A nanobody against a DUF4258 protein

Let's begin with a leucine, the very last residue of the target chain, which offers a greasy side chain to a binder. It belongs to a DUF4258 domain-containing protein from Sphingobacteriaceae. Every structure here is computed, and every effect rests on a model's assessment of the interface, with nothing measured.

Here is the target: MDFIFSNHALQQINLRNISSKTVERIMENTDQILKQENKLIYQSLIRGDDKDYLIRIFVNHLVDPAVIITAYKTSKINKYL

And here is the starting nanobody: QVQLVETGGGLVQPGGSLKLSCAASGSISSFGTVGWYRQAPGKQRELVATMFRSGATTSEDSVKGRFTISRDNAKNTVYLQMNSLKPEDTAVYYCNAKEGSASGVEYWGQGTQVTVSS

Predicted starting complex, target first:
């Protein structure tokens, strides 16, 4: 799937210390894709220095190229499985 | 189409151990996650442990250090080793597998009863 970042997504991943390269890697090879209404959520477990995180990437797939709306990371992994 | 069948449940005394098995009718190596859930009477089904495609695992806080998820891809089988069992672990245990694709195909077993009681 071809995709682009929204300006909002670029700002959010910068503020949250998530590199755009990490987001791109997950988009290419993810653990899970969830469907929520009109969005897809690409999510993967990423090992951090002190603990593991789930990175969740929200995608508008109803346009071409698809648009990455936002992304965040959470240590509350089990909540989103 | 994949079918999951759980075995290994039963009655065990507090402090005891059980090993649950989940046999899959097809390959499980490419699924985004495989895992175990449980449901006690009158409660909602809850996650027990998950294994990601990478082999990394996560588990619910109340079972950490006591329960270990593993898999054998050659046998298409997922395991849950349950040690130091407590009465509050009493539940029906379900095997689950989720494809990593946008189709979101998810498979469940029929469950196996685990009862921890003296």
């Amino acid at each position: 799937m071809d995709f682009i970042f929204s300006n909002h997504a670029l700002q959010q991943i910068n503020l949250r210390n998530i590199s755009s390269k990490t987001v791109e890697r997950i988009m290419e090879n993810t653990d899970q894709i969830l469907k929520q209404e009109n969005k897809l959520i690409y999510q993967s477990l990423i090992r951090g220095d002190d603990k593991d995180y789930l990175i969740r990437i929200f995608v508008n797939h109803l346009v071409d190229p698809a648009v990455i709306i936002t992304a965040y990371k959470t240590s509350k992994i089990n909540k989103y499985l | 189409q994949v079918q999951l069948v759980e075995t290994g449940g039963g009655l065990v005394q507090p402090g005891g151990s059980l090993k649950l098995s989940c046999a899959a009718s097809g390959s499980i190596s490419s699924f985004g996650t495989v895992g175990w859930y449980r449901q006690a009477p009158g409660k909602q089904r809850e996650l027990v442990a998950t294994m990601f495609r990478s082999g990394a695992t996560t588990s619910e806080d109340s079972v950490k250090g006591r329960f270990t998820i593993s898999r054998d891809n050659a046998k298409n089988t997922v395991y849950l080793q349950m040690n130091s069992l407590k009465p509050e672990d009493t539940a029906v245990y379900y095997c689950n597998a989720k494809e990593g694709s946008a189709s979101g195909v998810e498979y469940w077993g029929q469950g196996t009863q685990v009862t921890v009681s003296s």

We number sequentially along each chain, without an antibody scheme. At the outset, the binder's CDR2 meets target T30, D31, L45, N78 and that leucine, L81. Framework L47 rests on target N78, and CDR3 hydrogen-bonds to target I33. Edits are always to the binder, each step building on the best design so far, the parent sequence.

Step 1. We make F52→I, where the CDR2 phenylalanine lies against target D31, L45 and L81. Predicted affinity is lower than the parent's. No reliable pose emerges, perhaps because isoleucine cannot cover the same surface as a flat ring.

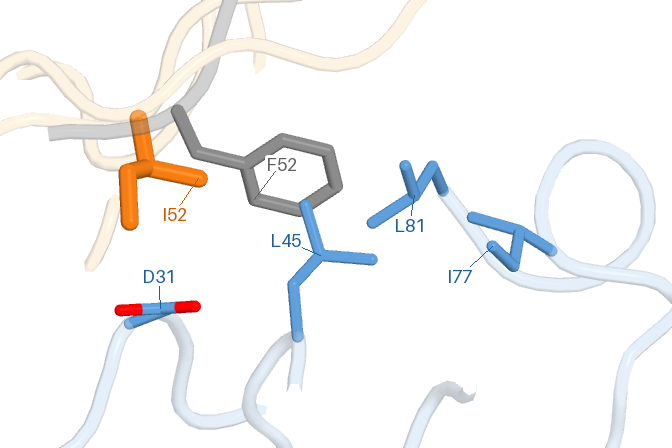
F52→I near target D31, L45 and L81, with the old side chain gray, the new one orange and target residues blue. The close-ups each come from a single predicted structure, whose polar contacts are dashed; the text follows the consensus of the predictions, so the two can differ.

Step 2. Next is S101→P, at a CDR3 serine that grazes target I33. This variant is modelled as a worse binder than the parent. Its placement is uncertain; proline may restrict the backbone awkwardly here.

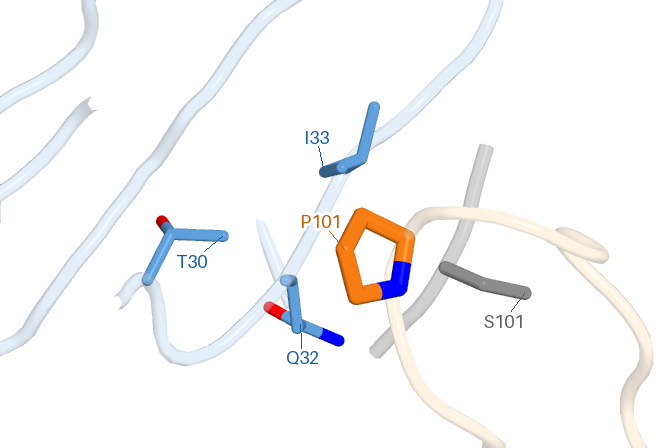
S101→P, laid onto the earlier pose, near target T30, Q32 and I33.

Step 3. F52→K replaces the ring between target D31, L45 and L81. The variant is expected to bind less avidly than the parent. The model cannot settle on a pose. Lysine could in principle pair with the aspartate, but its charge probably suits the two leucines poorly.

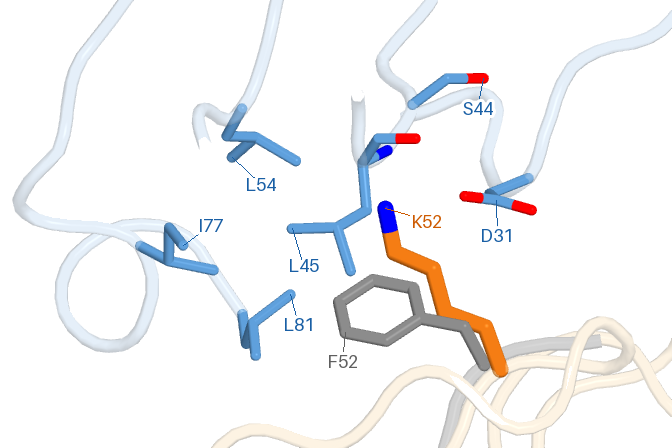
F52→K, laid onto the earlier pose, near target D31, L45 and L81.

Step 4. Now take G32→T + F52→K + S59→A. Beside the ring's contacts, CDR1's G32 brushes target D31, and CDR2's S59 brushes target N78. The result is a looser predicted binder, with no dependable pose. The lysine was unfavorable alone, so we learn little about its companions.

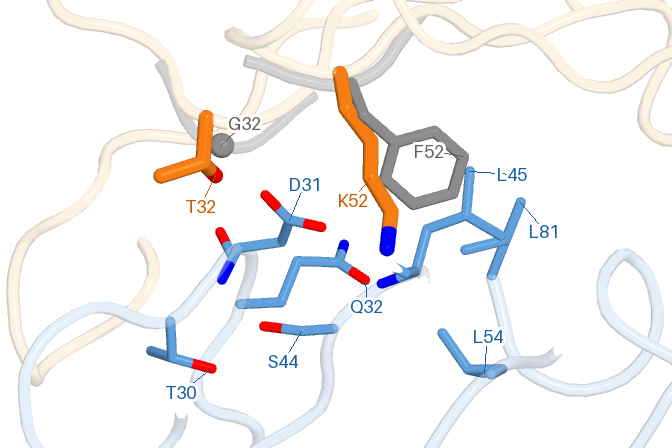
F52→K and G32→T, laid onto the earlier pose, near target D31, Q32, L45 and L81.

Step 5. In A56→P + G100→N + A102→E, the alanines just reach the target, A56 at L45 and A102 at I33 and L40, while G100 shares a backbone hydrogen bond with target I33. Computed affinity stands about level with the parent's, and we keep the parent. P56 packs against target L45 and E102 against L40. N100 bonds to the backbone of target T30 instead, and binder R53 gains a bond to target N29. Gains and losses may cancel.

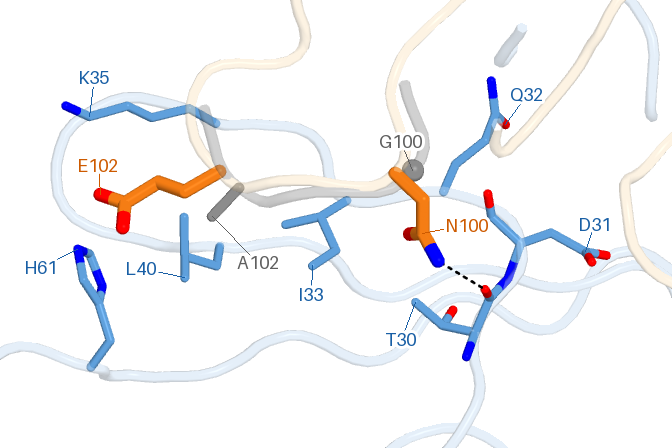
G100→N and A102→E near target T30, I33 and L40.

Step 6. G32→V puts a side chain on the glycine skimming target D31. Honestly, the prediction looks like a step backward. No convincing complex forms, which suggests there is little room here.

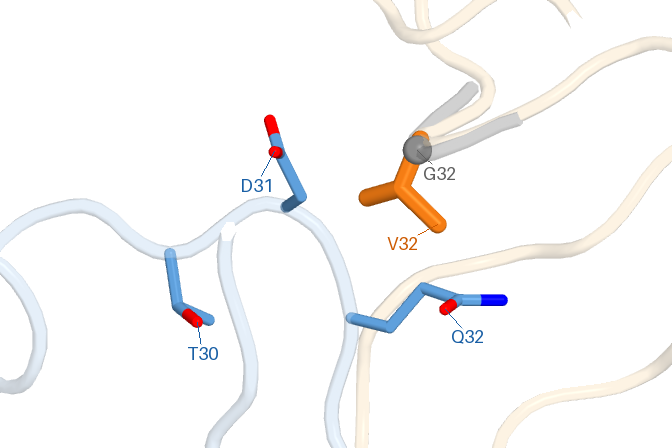
G32→V, laid onto the earlier pose, near target T30, D31 and Q32.

Step 7. With S101→Y, we return to the serine at the edge of target I33. Predicted affinity comes out below the parent's. The pose is doubtful, and the ring may be too bulky for this spot.

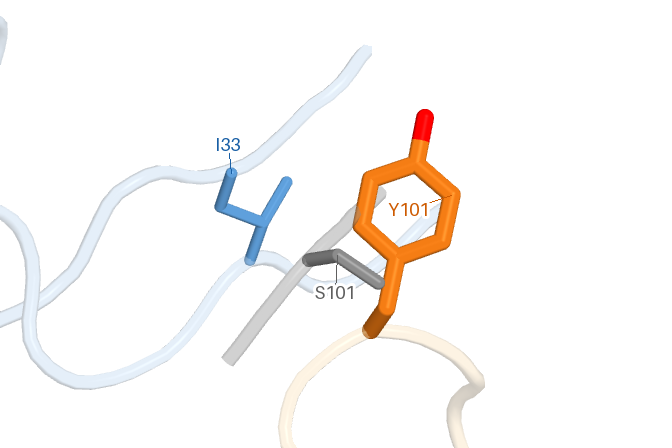
S101→Y beside target I33.

Step 8. A56→L lengthens the CDR2 alanine that only grazes target L45. This variant is modelled as a better binder and becomes the parent sequence. Leucine reaches target L45, I46, R47 and D52, and binder R53 gains a backbone hydrogen bond to target D31. The leucine probably fills space that alanine left open; even charged residues offer carbon atoms to lean on.

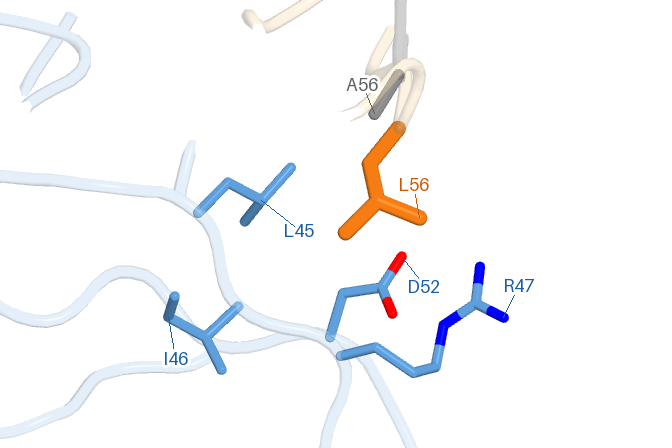
A56→L among target L45, I46, R47 and D52.

Step 9. G32→N brings a polar group to the glycine beside target D31. We expect it to bind far less avidly than the parent. There is no trustworthy pose. Since greasy valine also fared poorly, size or backbone shape seems to matter more than polarity.

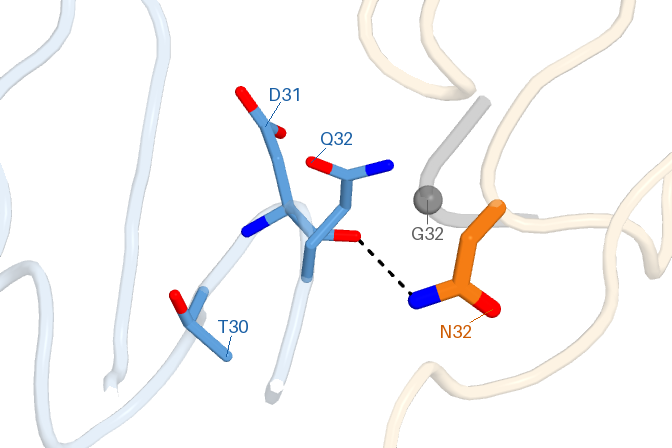
G32→N near target T30, D31 and Q32.

Step 10. Consider T33→S + E99→L + S101→V. CDR1's T33 rests on target Q32, CDR3's E99 has no lasting contact, and S101 brushes target I33. Together they give a looser predicted binder. S33 adds a hydrogen bond to target Q32, and binder K98 packs there too, while L99 and V101 add no contact. Binder L56 loses target I46, which may contribute, but we cannot single out an edit.

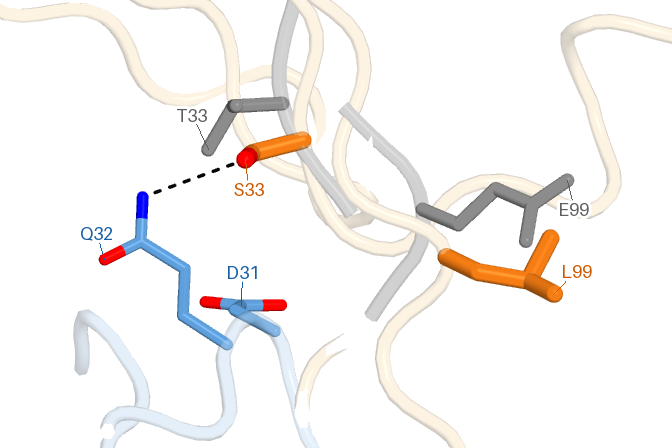
T33→S and E99→L near target D31 and Q32.

Step 11. G32→L + F52→L + T58→V changes the glycine by target D31, the ring on target D31, L45 and L81, and a CDR2 threonine hydrogen-bonded to target N78. Computed affinity falls far below the parent's, without a credible pose. Crowding, the missing ring and the missing hydroxyl could each be responsible.

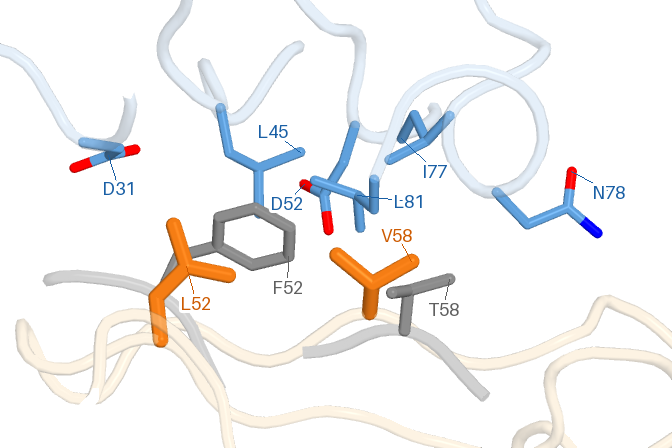
F52→L and T58→V near target L45, N78 and L81.

Step 12. In G32→Y + S54→N + L56→Y, the glycine grazes target D31, CDR2's S54 grazes target L45, and the leucine spans target L45, I46, R47 and D52. Frankly, the prediction looks like a large setback. The binder cannot be placed reliably. Tyrosine at 32 could be enough, so the other edits remain unresolved.

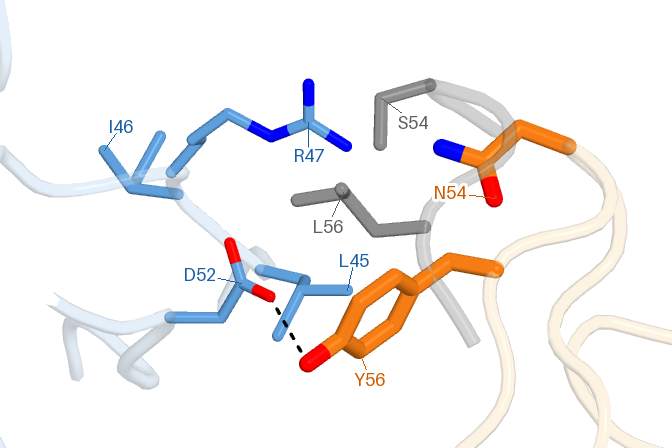
L56→Y and S54→N near target L45, I46, R47 and D52.

Step 13. L56→I swaps the leucine on target L45, I46, R47 and D52 for its isomer. Predicted affinity is much lower than the parent's. Isoleucine keeps the other contacts but loses target I46. The size and greasiness are alike, so branching next to the backbone probably spoils the fit.

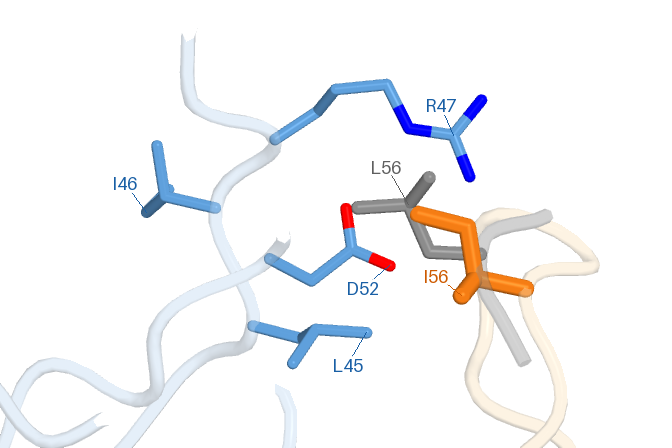
L56→I among target L45, I46, R47 and D52.

Step 14. G100→P alters a CDR3 glycine that, in this parent, only skims target T30, D31, Q32 and I33. The variant is modelled as a far better binder, and we carry it forward. Proline packs against target T30, while binder R53 gives up its bond to that residue's backbone and settles against target D31. Proline may also hold the loop in a suitable shape.

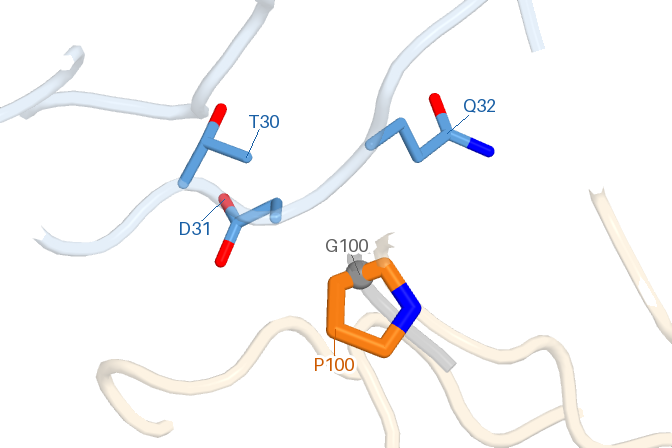
G100→P near target T30, D31 and Q32.

Step 15. G32→T now comes alone, at the glycine brushing target D31. It is expected to bind much less avidly than the parent. Threonine packs on target D31 and bonds to its backbone, and binder T50 gains target L81. But binder R53 loses its hold on target D31, and binder L56 loses target D52. The new side chain seems to displace more useful contacts than it makes.

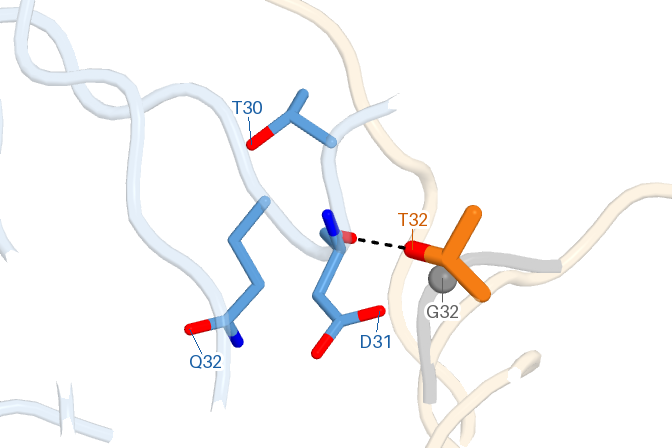
G32→T near target T30, D31 and Q32.

Step 16. Take G32→N + L56→D + A102→I, changing the glycine by target D31, the leucine on target L45, I46, R47 and D52, and an alanine now resting on target L40. We get a far looser predicted binder, with no firm pose. Asparagine was already costly alone, and aspartate may sit badly near target L45 and D52.

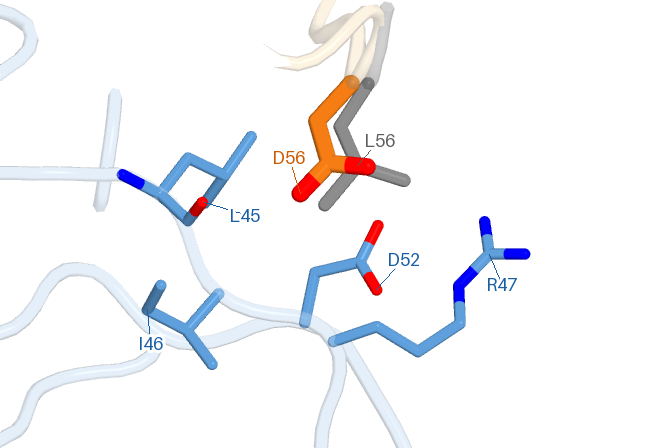
L56→D, laid onto the earlier pose, near target L45, I46, R47 and D52.

Step 17. In T58→S + S101→T + A102→I, the threonine touches target I77 and bonds to N78, the serine grazes target I33, and the alanine rests on target L40. Computed affinity stands above the parent's, so all three edits go forward. S58 and T101 keep the old contacts, while I102 covers both target I33 and L40. Binder L47 and T50 gain target L81, though binder T33 leaves target Q32. Added hydrophobic packing is a plausible reason, but no edit is isolated.

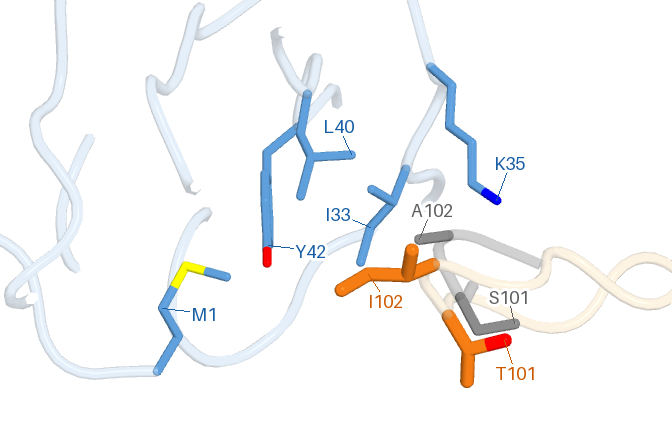
A102→I and S101→T near target I33 and L40.

Step 18. P100→L replaces the proline on target T30. Honestly, the prediction looks like a big step backward. Leucine touches target T30 and Q32, binder T33 regains Q32, and binder R53 bonds again to the backbone of target T30. Yet binder L47 loses target L81, and binder I102 loses target I33. Proline's compact, rigid ring probably positions the loop in a way leucine cannot.

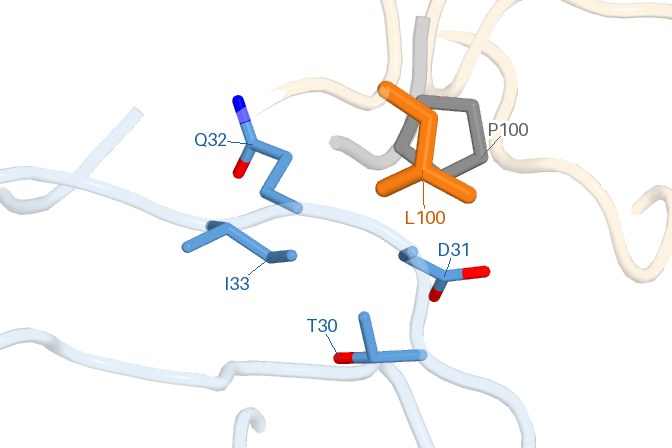
P100→L near target T30, D31, Q32 and I33.

The best design overall comes from step 17 and carries A56→L + T58→S + G100→P + S101→T + A102→I. Its interface is modelled with confidence, and its predicted binding is far better than at the start.

Here is its sequence: QVQLVETGGGLVQPGGSLKLSCAASGSISSFGTVGWYRQAPGKQRELVATMFRSGLTSSEDSVKGRFTISRDNAKNTVYLQMNSLKPEDTAVYYCNAKEPTISGVEYWGQGTQVTVSS

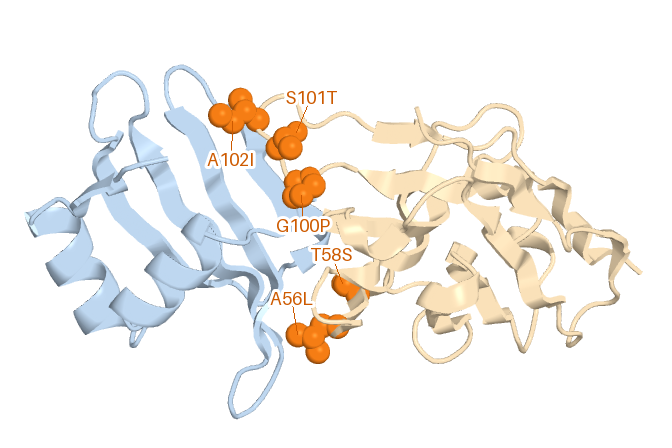
The final complex, with the target pale blue, the binder pale orange and side chains that differ from the start as orange spheres.

So what does this target want? The predictions favor hydrophobic cover for its leucines: binder F52 across target L45 and L81, with binder L47 and T50 also on L81, and leucine specifically at binder 56, reaching target L45, I46, R47 and D52. The polar contacts come from binder R53, bonding to target N29 and D31, and from a small hydroxyl side chain at binder 58 and the backbone of binder S59, both bonding to target N78. In CDR3, they favor proline at 100 against target T30, and a combination that puts isoleucine at 102 over target I33 and L40.

On the binder, the predictions argue against any of the side chains tried in place of G32, against giving up the ring at 52, and against isoleucine at 56, leucine at 100, and proline or tyrosine at 101. A new contact is no guarantee of a better prediction, so always ask what it displaces.